Researcher: The target is topoisomerase II from Pseudomonadota: MNNKLPIQRIRFRLAIPAEKYLAYYQGNAKDIAVHSEDNRNVRFPASAIRQFLTHDGIFGRFEIQFDENNKLIGVSLID

The starting antibody Fv, numbered sequentially along each chain, is: VH: QVQLVQSGAEVKKPGASVKVSCKAFGYTFTNYLIHWVRQAPGQGLEWVGWINPDSGVTNYAQKFQGRVTMTRDTSISTAYMELSRLRSDDTAVYYCARESNGPNALDIWGQGTMVTVSS VL: DIQMTQSPSSVSASVGDRVTIACRASESVGDQLNWYQQRPGKAPQLLIYAADNLQSGVPSRFSGSGSGTDFTLTINSLQPEDFATYYCQQVYHLPDTFGGGTKLEIK

Predicted complex (target, then binder):
Amino acid sequence: MNNKLPIQRIRFRLAIPAEKYLAYYQGNAKDIAVHSEDNRNVRFPASAIRQFLTHDGIFGRFEIQFDENNKLIGVSLID
Amino acid sequence: QVQLVQSGAEVKKPGASVKVSCKAFGYTFTNYLIHWVRQAPGQGLEWVGWINPDSGVTNYAQKFQGRVTMTRDTSISTAYMELSRLRSDDTAVYYCARESNGPNALDIWGQGTMVTVSS
Amino acid sequence: DIQMTQSPSSVSASVGDRVTIACRASESVGDQLNWYQQRPGKAPQLLIYAADNLQSGVPSRFSGSGSGTDFTLTINSLQPEDFATYYCQQVYHLPDTFGGGTKLEIK
């Protein structure tokens, strides 16, 4: 039976001013590239973090989860 | 039980405004975006906009920019949509819906509020 | 805005049939595509998120597939309660957009 955990959990910090975030989301390049805490380059859709947008922007430490096919399945603010 | 409960049906004349409420139960209201989606009789779904209930940040479909205002009252876990300068083609059922984290899917919907605009 | 085109606009089918509904995006949306069911007189309900993930509580006879621009919703062994209109929605490009809907009627 399939008891594997294919989910990757990738943590990173963001400090994106609101104007810069909206420029990514409304522009041609709709993906955000980050450098993770474990030193990887990771890309994900700007839409995936829109729920964390404040008038100041998007700030904090985040965890994204990908399944074995690299499909985004979750995003959390962790502190 | 997680749910969204909307205010009752409204009948308005052209040129008036309407304000629809959407009260959240069973979850932390400020953790999820609230969308508004409308459906004219016999028609498909049309996105109106969303509000972040924590920050108050909004995003509106361009068609509604200047006529729609989305607000919330976090003390009573309630979102609001106000549509002004009503026209007969604004006649529709207006839904509020919660957006899931990550996949951005509308996983909880209110029951809908019928707004009828007639001369 | 990107356009979401559903086909067919309506379909008649019998209980037990297999039904496939298509959704095409005017630009790539990756896998950021959701499916909703709306029964007559009711609010929509989420069926599938991220192209092929079943929402909790949705029967396994529903499945989704596709990526990029072409997506399908499949209902295996159609049941009487599956009478509804089905909508796709893309959530990659701002603004989010819905397809025009596919109405499923019983013969």

Modeller: All structures and effects here are computed rather than measured, with each outcome resting on how a structure prediction model rates the interface.

Researcher: What does VH Y32M do in the first trial?

Modeller: Predicted affinity is about the same. This CDR-H1 position makes no steady contact with the target as either tyrosine or methionine, which probably explains the indifference. The starting design remains the running best.

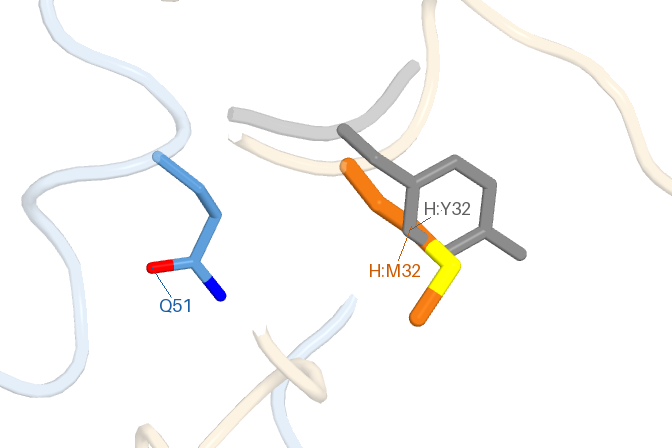
VH Y32M is shown with target Q51, with the old side chain in gray, the new one in orange and the target in blue. Each close-up shows one of several predicted models, with close polar atoms joined by dashes; the text counts only contacts that most of the models share.

Researcher: What about VH Y32E together with VL D31L, N53P and D96S?

Modeller: That is a large predicted loss, and the edits are dropped. In the running best, VL D96 in CDR-L3 forms a salt bridge with target R50. VL D31 rests against target K71, VL N53 grazes that lysine, and VH Y32 has no steady partner. The variant cannot be placed confidently, so its contacts are unknown. Removing a charge beside R50 is a plausible cause, as is proline straining CDR-L2, but the trial cannot separate them.

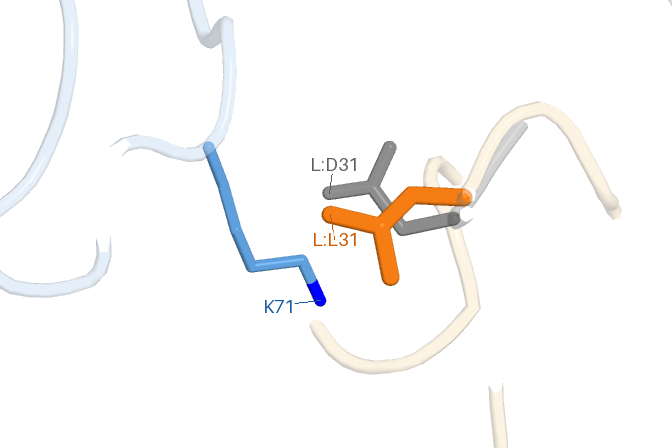
VL D31L is shown near target K71, with the variant laid onto the earlier design's pose.

Researcher: And VH E99M alone?

Modeller: Predicted affinity falls sharply, so the glutamate stays. From CDR-H3, VH E99 makes another salt bridge with target R50. Methionine has similar reach but no charge, and no reliable bound arrangement emerges for it. Since this edit stands alone, it suggests that pairing R50 with an acid here matters a great deal.

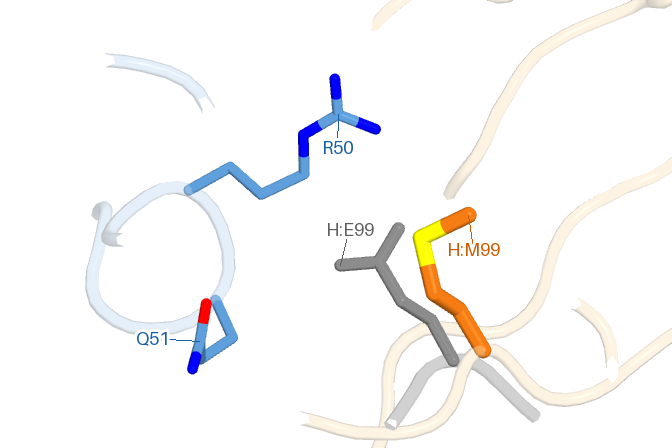
VH E99M is shown with target R50 and Q51.

Researcher: How does VH N52Y fare?

Modeller: It badly underperforms the running best in silico and is discarded. This CDR-H2 asparagine hydrogen-bonds to the backbone of target Q51 and L53. A compact amide suits such a close approach to the main chain, whereas a tyrosine ring probably cannot fit or reproduce those bonds. That is an inference, because the variant's placement is uncertain.

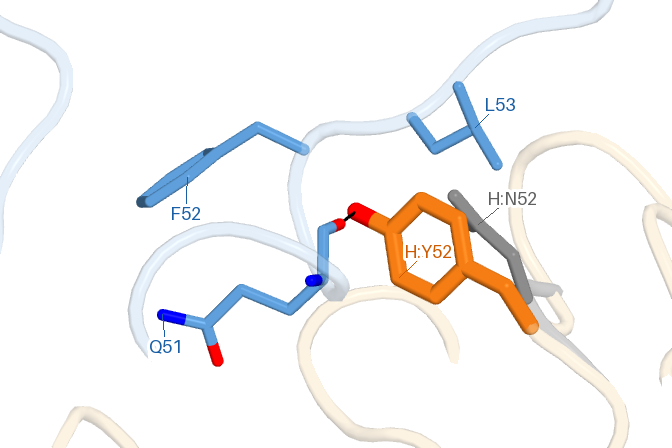
VH N52Y is shown with target Q51, F52 and L53.

Researcher: Suppose VH W50M, S55R and N101L are combined with VL L94I.

Modeller: The modelled interaction gets much weaker, and none is kept. Beforehand, VH S55 in CDR-H2 bonds to the backbone of target L53 and sits against T54, while VH N101 in CDR-H3 bonds to target Q51. VH W50 brushes target R50, and VL L94 leans on target Y25. Arginine might crowd the backbone contact, and a leucine side chain cannot hydrogen-bond to Q51. With no trustworthy pose for the variant and no edit isolated, the cause stays open.

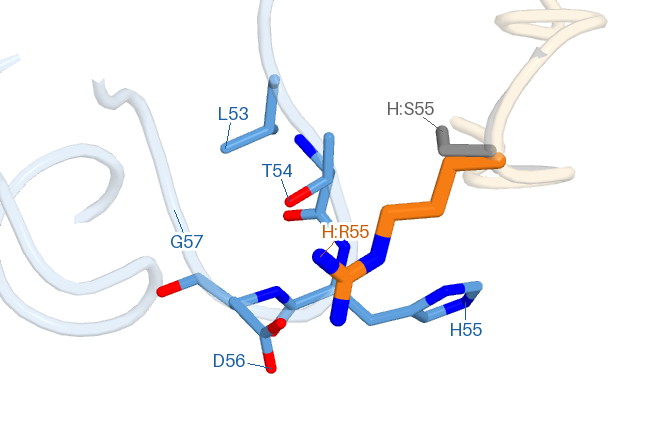
VH S55R is shown near target L53, T54, H55, D56 and G57, with the variant overlaid on the earlier design's pose.

Researcher: What happens with VL V91Q?

Modeller: Predicted affinity rises, making this the running best. The CDR-L3 valine bonds to target S47 through its backbone. Glutamine keeps that bond and adds one from its side chain, although VH N104 stops packing against target R50. An amide is a natural partner for serine, so the added bond may explain the gain.

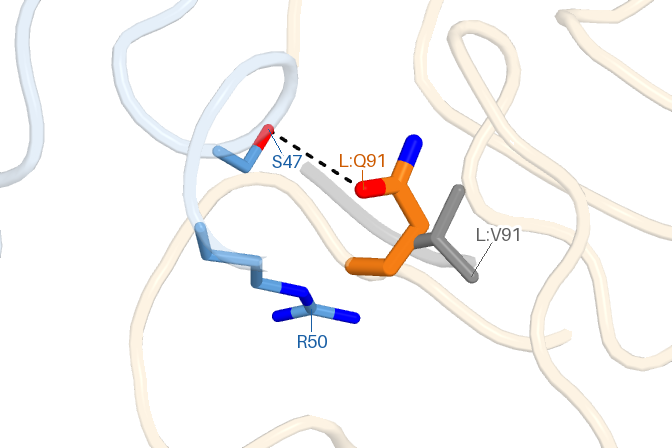
VL V91Q is shown with target S47 and R50.

Researcher: On that background, what does VH N59S do?

Modeller: It is computed to be roughly neutral and is not adopted. Neither asparagine nor serine at this CDR-H2 position holds a steady contact in this design, so shortening the side chain seems to cost little.

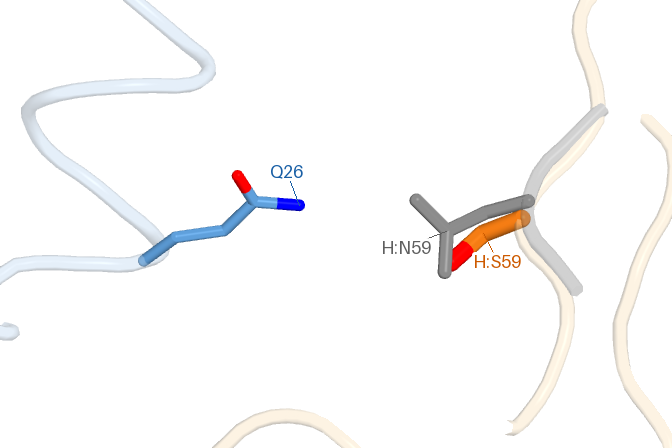
VH N59S is shown with target Q26.

Researcher: And VL Q32E?

Modeller: Predicted affinity hardly moves, leaving the running best as it is. Both residues lie against target P45 from CDR-L1. Glutamate adds a hydrogen bond to target S47, and VH P103 comes to rest on target I73, but these extra contacts bring no evident benefit.

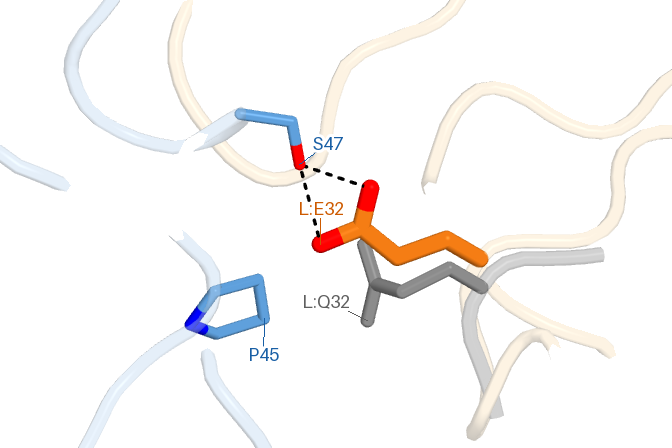
VL Q32E is shown with target P45 and S47.

Researcher: What comes of VL L94K?

Modeller: It gives a predicted gain and joins VL V91Q in the running best. Leucine at this CDR-L3 position touches only target Y25, while lysine also packs against Q26 and hydrogen-bonds to it. Elsewhere, VH W50 bonds to target Y25, VH N59 bonds to target Q26, and VH N104 returns to target R50. Target K71 loses a salt bridge with VL D31 and a bond to the backbone of VL A50. Fuller engagement of the helix carrying Y25 and Q26 appears to outweigh those losses.

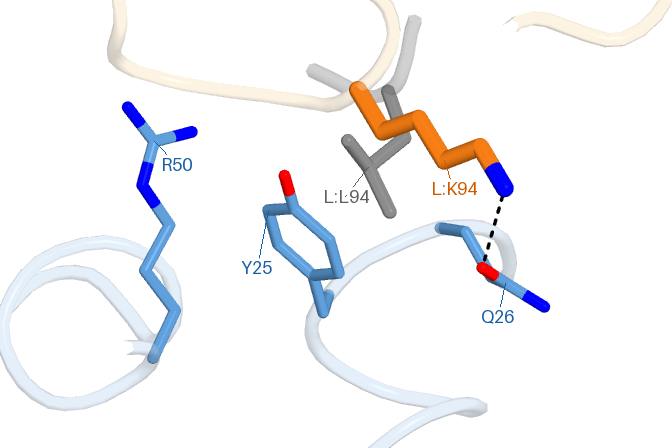
VL L94K is shown with target Y25, Q26 and R50.

Researcher: How about VL D52S, Q91V, Y92K and H93V together?

Modeller: The set is computed to be unfavorable and is left behind. In CDR-L3, VL Y92 lies against target K30, D31 and P45 and bonds to D31 and S47, whereas lysine offers only a salt bridge to target D31. VL H93 bonds to the backbone of target Y25 and touches Q26 and K30, and valine holds none of these contacts. VL D52S reduces a salt bridge with target K71 to a hydrogen bond, while VL Q91V undoes an earlier gain but keeps its backbone bond.

Target K71 recovers its links to VL D31 and A50, but VL E27 loses a salt bridge with target K30. The stripped ring contacts are a likely contributor, though their share is not isolated.

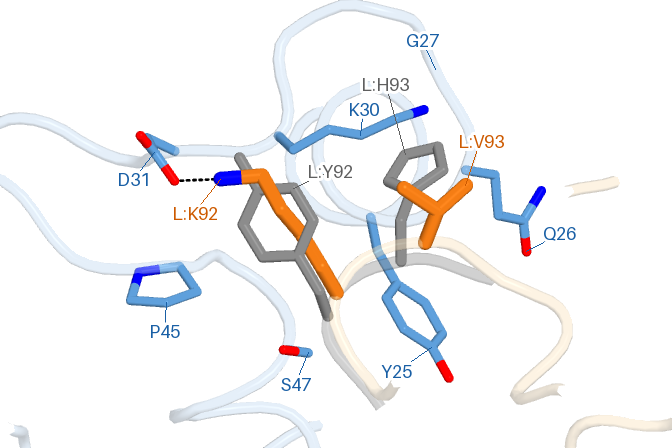
VL Y92K and H93V are shown with target Y25, Q26, G27, K30, D31, P45 and S47.

Researcher: What does VL V29I do?

Modeller: The modelled interaction is about as strong as before, so valine stays. Neither side chain steadily touches the target from this CDR-L1 position. A hydrogen bond appears between VL N53 and target K4, without a noticeable effect.

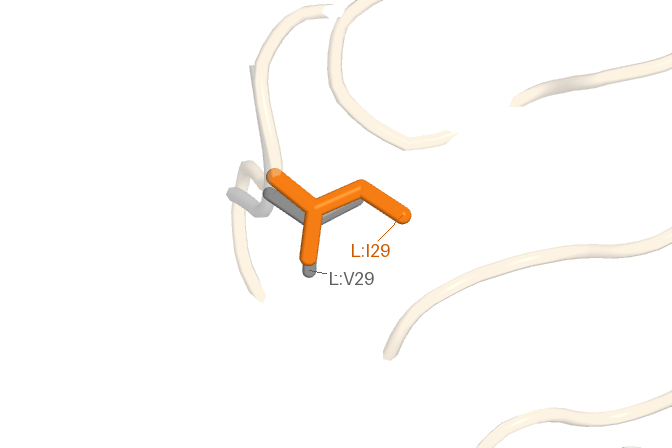
VL V29I is shown, with no target residue close enough to draw.

Researcher: And VL K94N?

Modeller: It performs about level with the running best in silico, and lysine is retained. Asparagine still packs against target Y25 and Q26 but lacks the hydrogen bond to Q26. VH N59 switches its bond from target Q26 to Y25, and the VL A50 backbone regains target K71. This suggests that lysine's charge and hydrogen bond are dispensable, and that touching both helix residues may matter more.

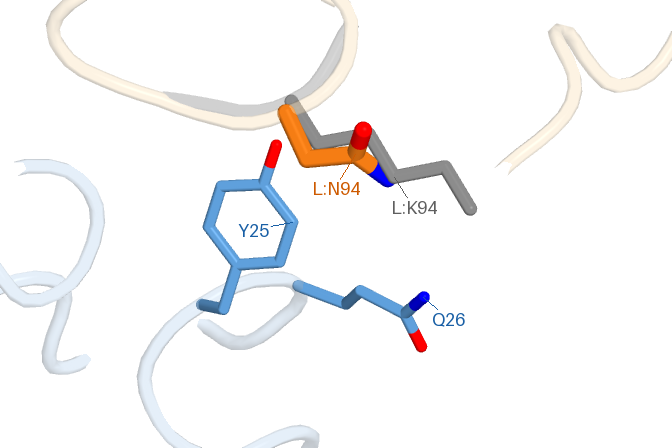
VL K94N is shown with target Y25 and Q26.

Researcher: What does VL Q32E do now that VL K94 is present?

Modeller: Again there is no appreciable predicted change, and the running best stands. Glutamate sits against target P45 as glutamine does, this time without bonding to S47. That contact seems to accept either an amide or an acid of this size.

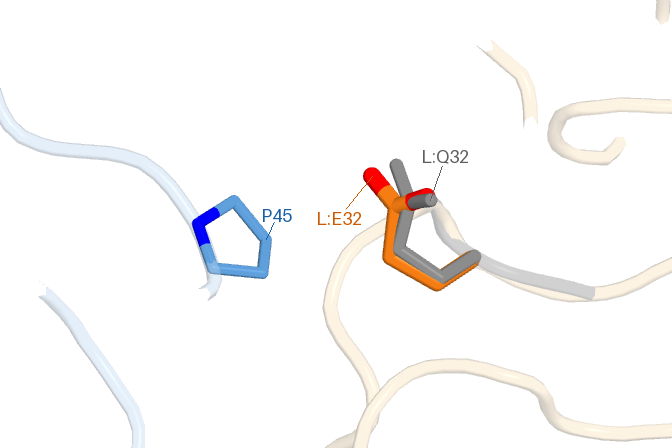
VL Q32E is shown with target P45.

Researcher: How does VL G30V turn out?

Modeller: Predicted affinity holds steady, and the edit is not carried forward. Neither glycine nor valine engages the target, so this spot in CDR-L1 apparently tolerates a branched side chain without profiting from it.

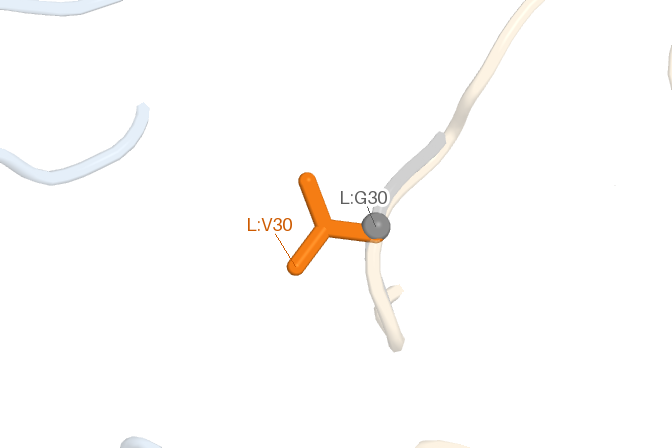
VL G30V is shown, with no target residue near enough to include.

Researcher: What about VH N59S with VL V29I, Q32E and K94W?

Modeller: The modelled interaction gets stronger, and all four edits enter the running best. VL W94 packs against target Y25 and Q26 without lysine's hydrogen bond. VH S59 gives up asparagine's bond to target Q26 and only skims that helix. VL I29 has no steady contact, VL E32 stays on target P45, and the VL A50 backbone bonds to target K71 again.

Tryptophan's broad ring could cover the helix well, and the other three edits are each neutral alone. However, VL K94W never appears alone, and the VH N59S trial uses an earlier background, so the gain belongs to the combination.

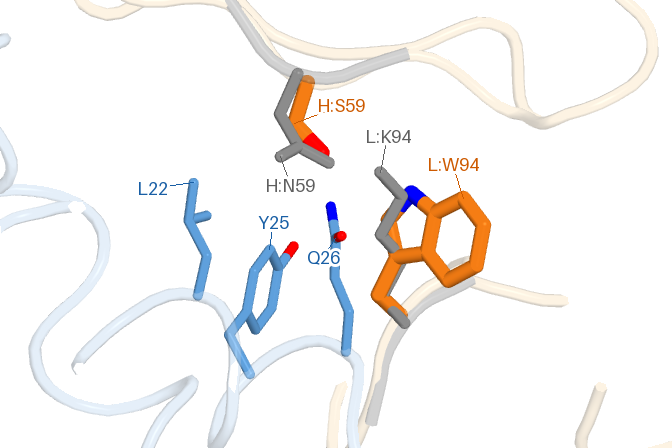
VL K94W and VH N59S are shown with target L22, Y25 and Q26.

Researcher: Which design is best overall?

Modeller: The one carrying VH N59S and VL V29I, Q32E, V91Q and L94W. It far outperforms the starting design in silico, and its predicted interface is moderately confident.

Its sequence is: VH: QVQLVQSGAEVKKPGASVKVSCKAFGYTFTNYLIHWVRQAPGQGLEWVGWINPDSGVTSYAQKFQGRVTMTRDTSISTAYMELSRLRSDDTAVYYCARESNGPNALDIWGQGTMVTVSS VL: DIQMTQSPSSVSASVGDRVTIACRASESIGDELNWYQQRPGKAPQLLIYAADNLQSGVPSRFSGSGSGTDFTLTINSLQPEDFATYYCQQQYHWPDTFGGGTKLEIK

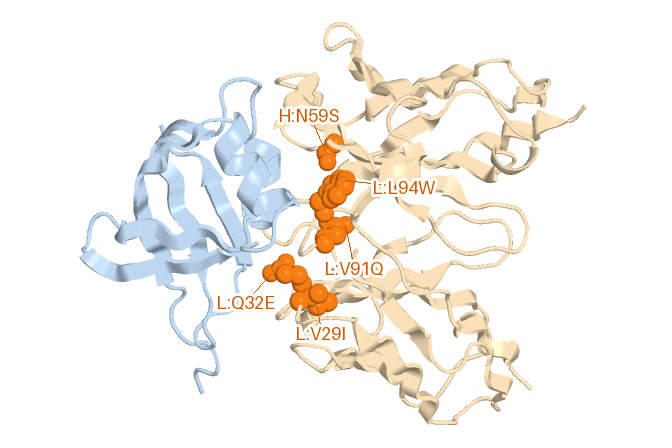
The whole final complex is shown with the target in pale blue, the binder in pale orange and the side chains that differ from the start as orange spheres.

Researcher: What does this target want from a binder?

Modeller: The predictions favor acids facing target R50, at VH 99 and probably VL 96. They also favor compact polar residues against the backbone of target Q51 and L53, namely asparagine at VH 52 and probably serine at VH 55. VH L33 and V57 supply nearby hydrophobic packing, though no trial tests them.

In CDR-L3, the predictions prefer glutamine to valine at VL 91 beside target S47, although its side-chain bond does not persist in the final design. They favor a residue at VL 94 that covers both target Y25 and Q26, with tryptophan in the best combination. The rings of VL Y92 and H93 look worth keeping, as do the acids VL E27 and D52 opposite target K30 and K71, on less direct evidence.

The clearest things to avoid are swapping the VH 99 acid for a hydrophobic residue and putting a bulky ring at VH 52. Single edits at positions without steady target contact leave predicted affinity about where it is.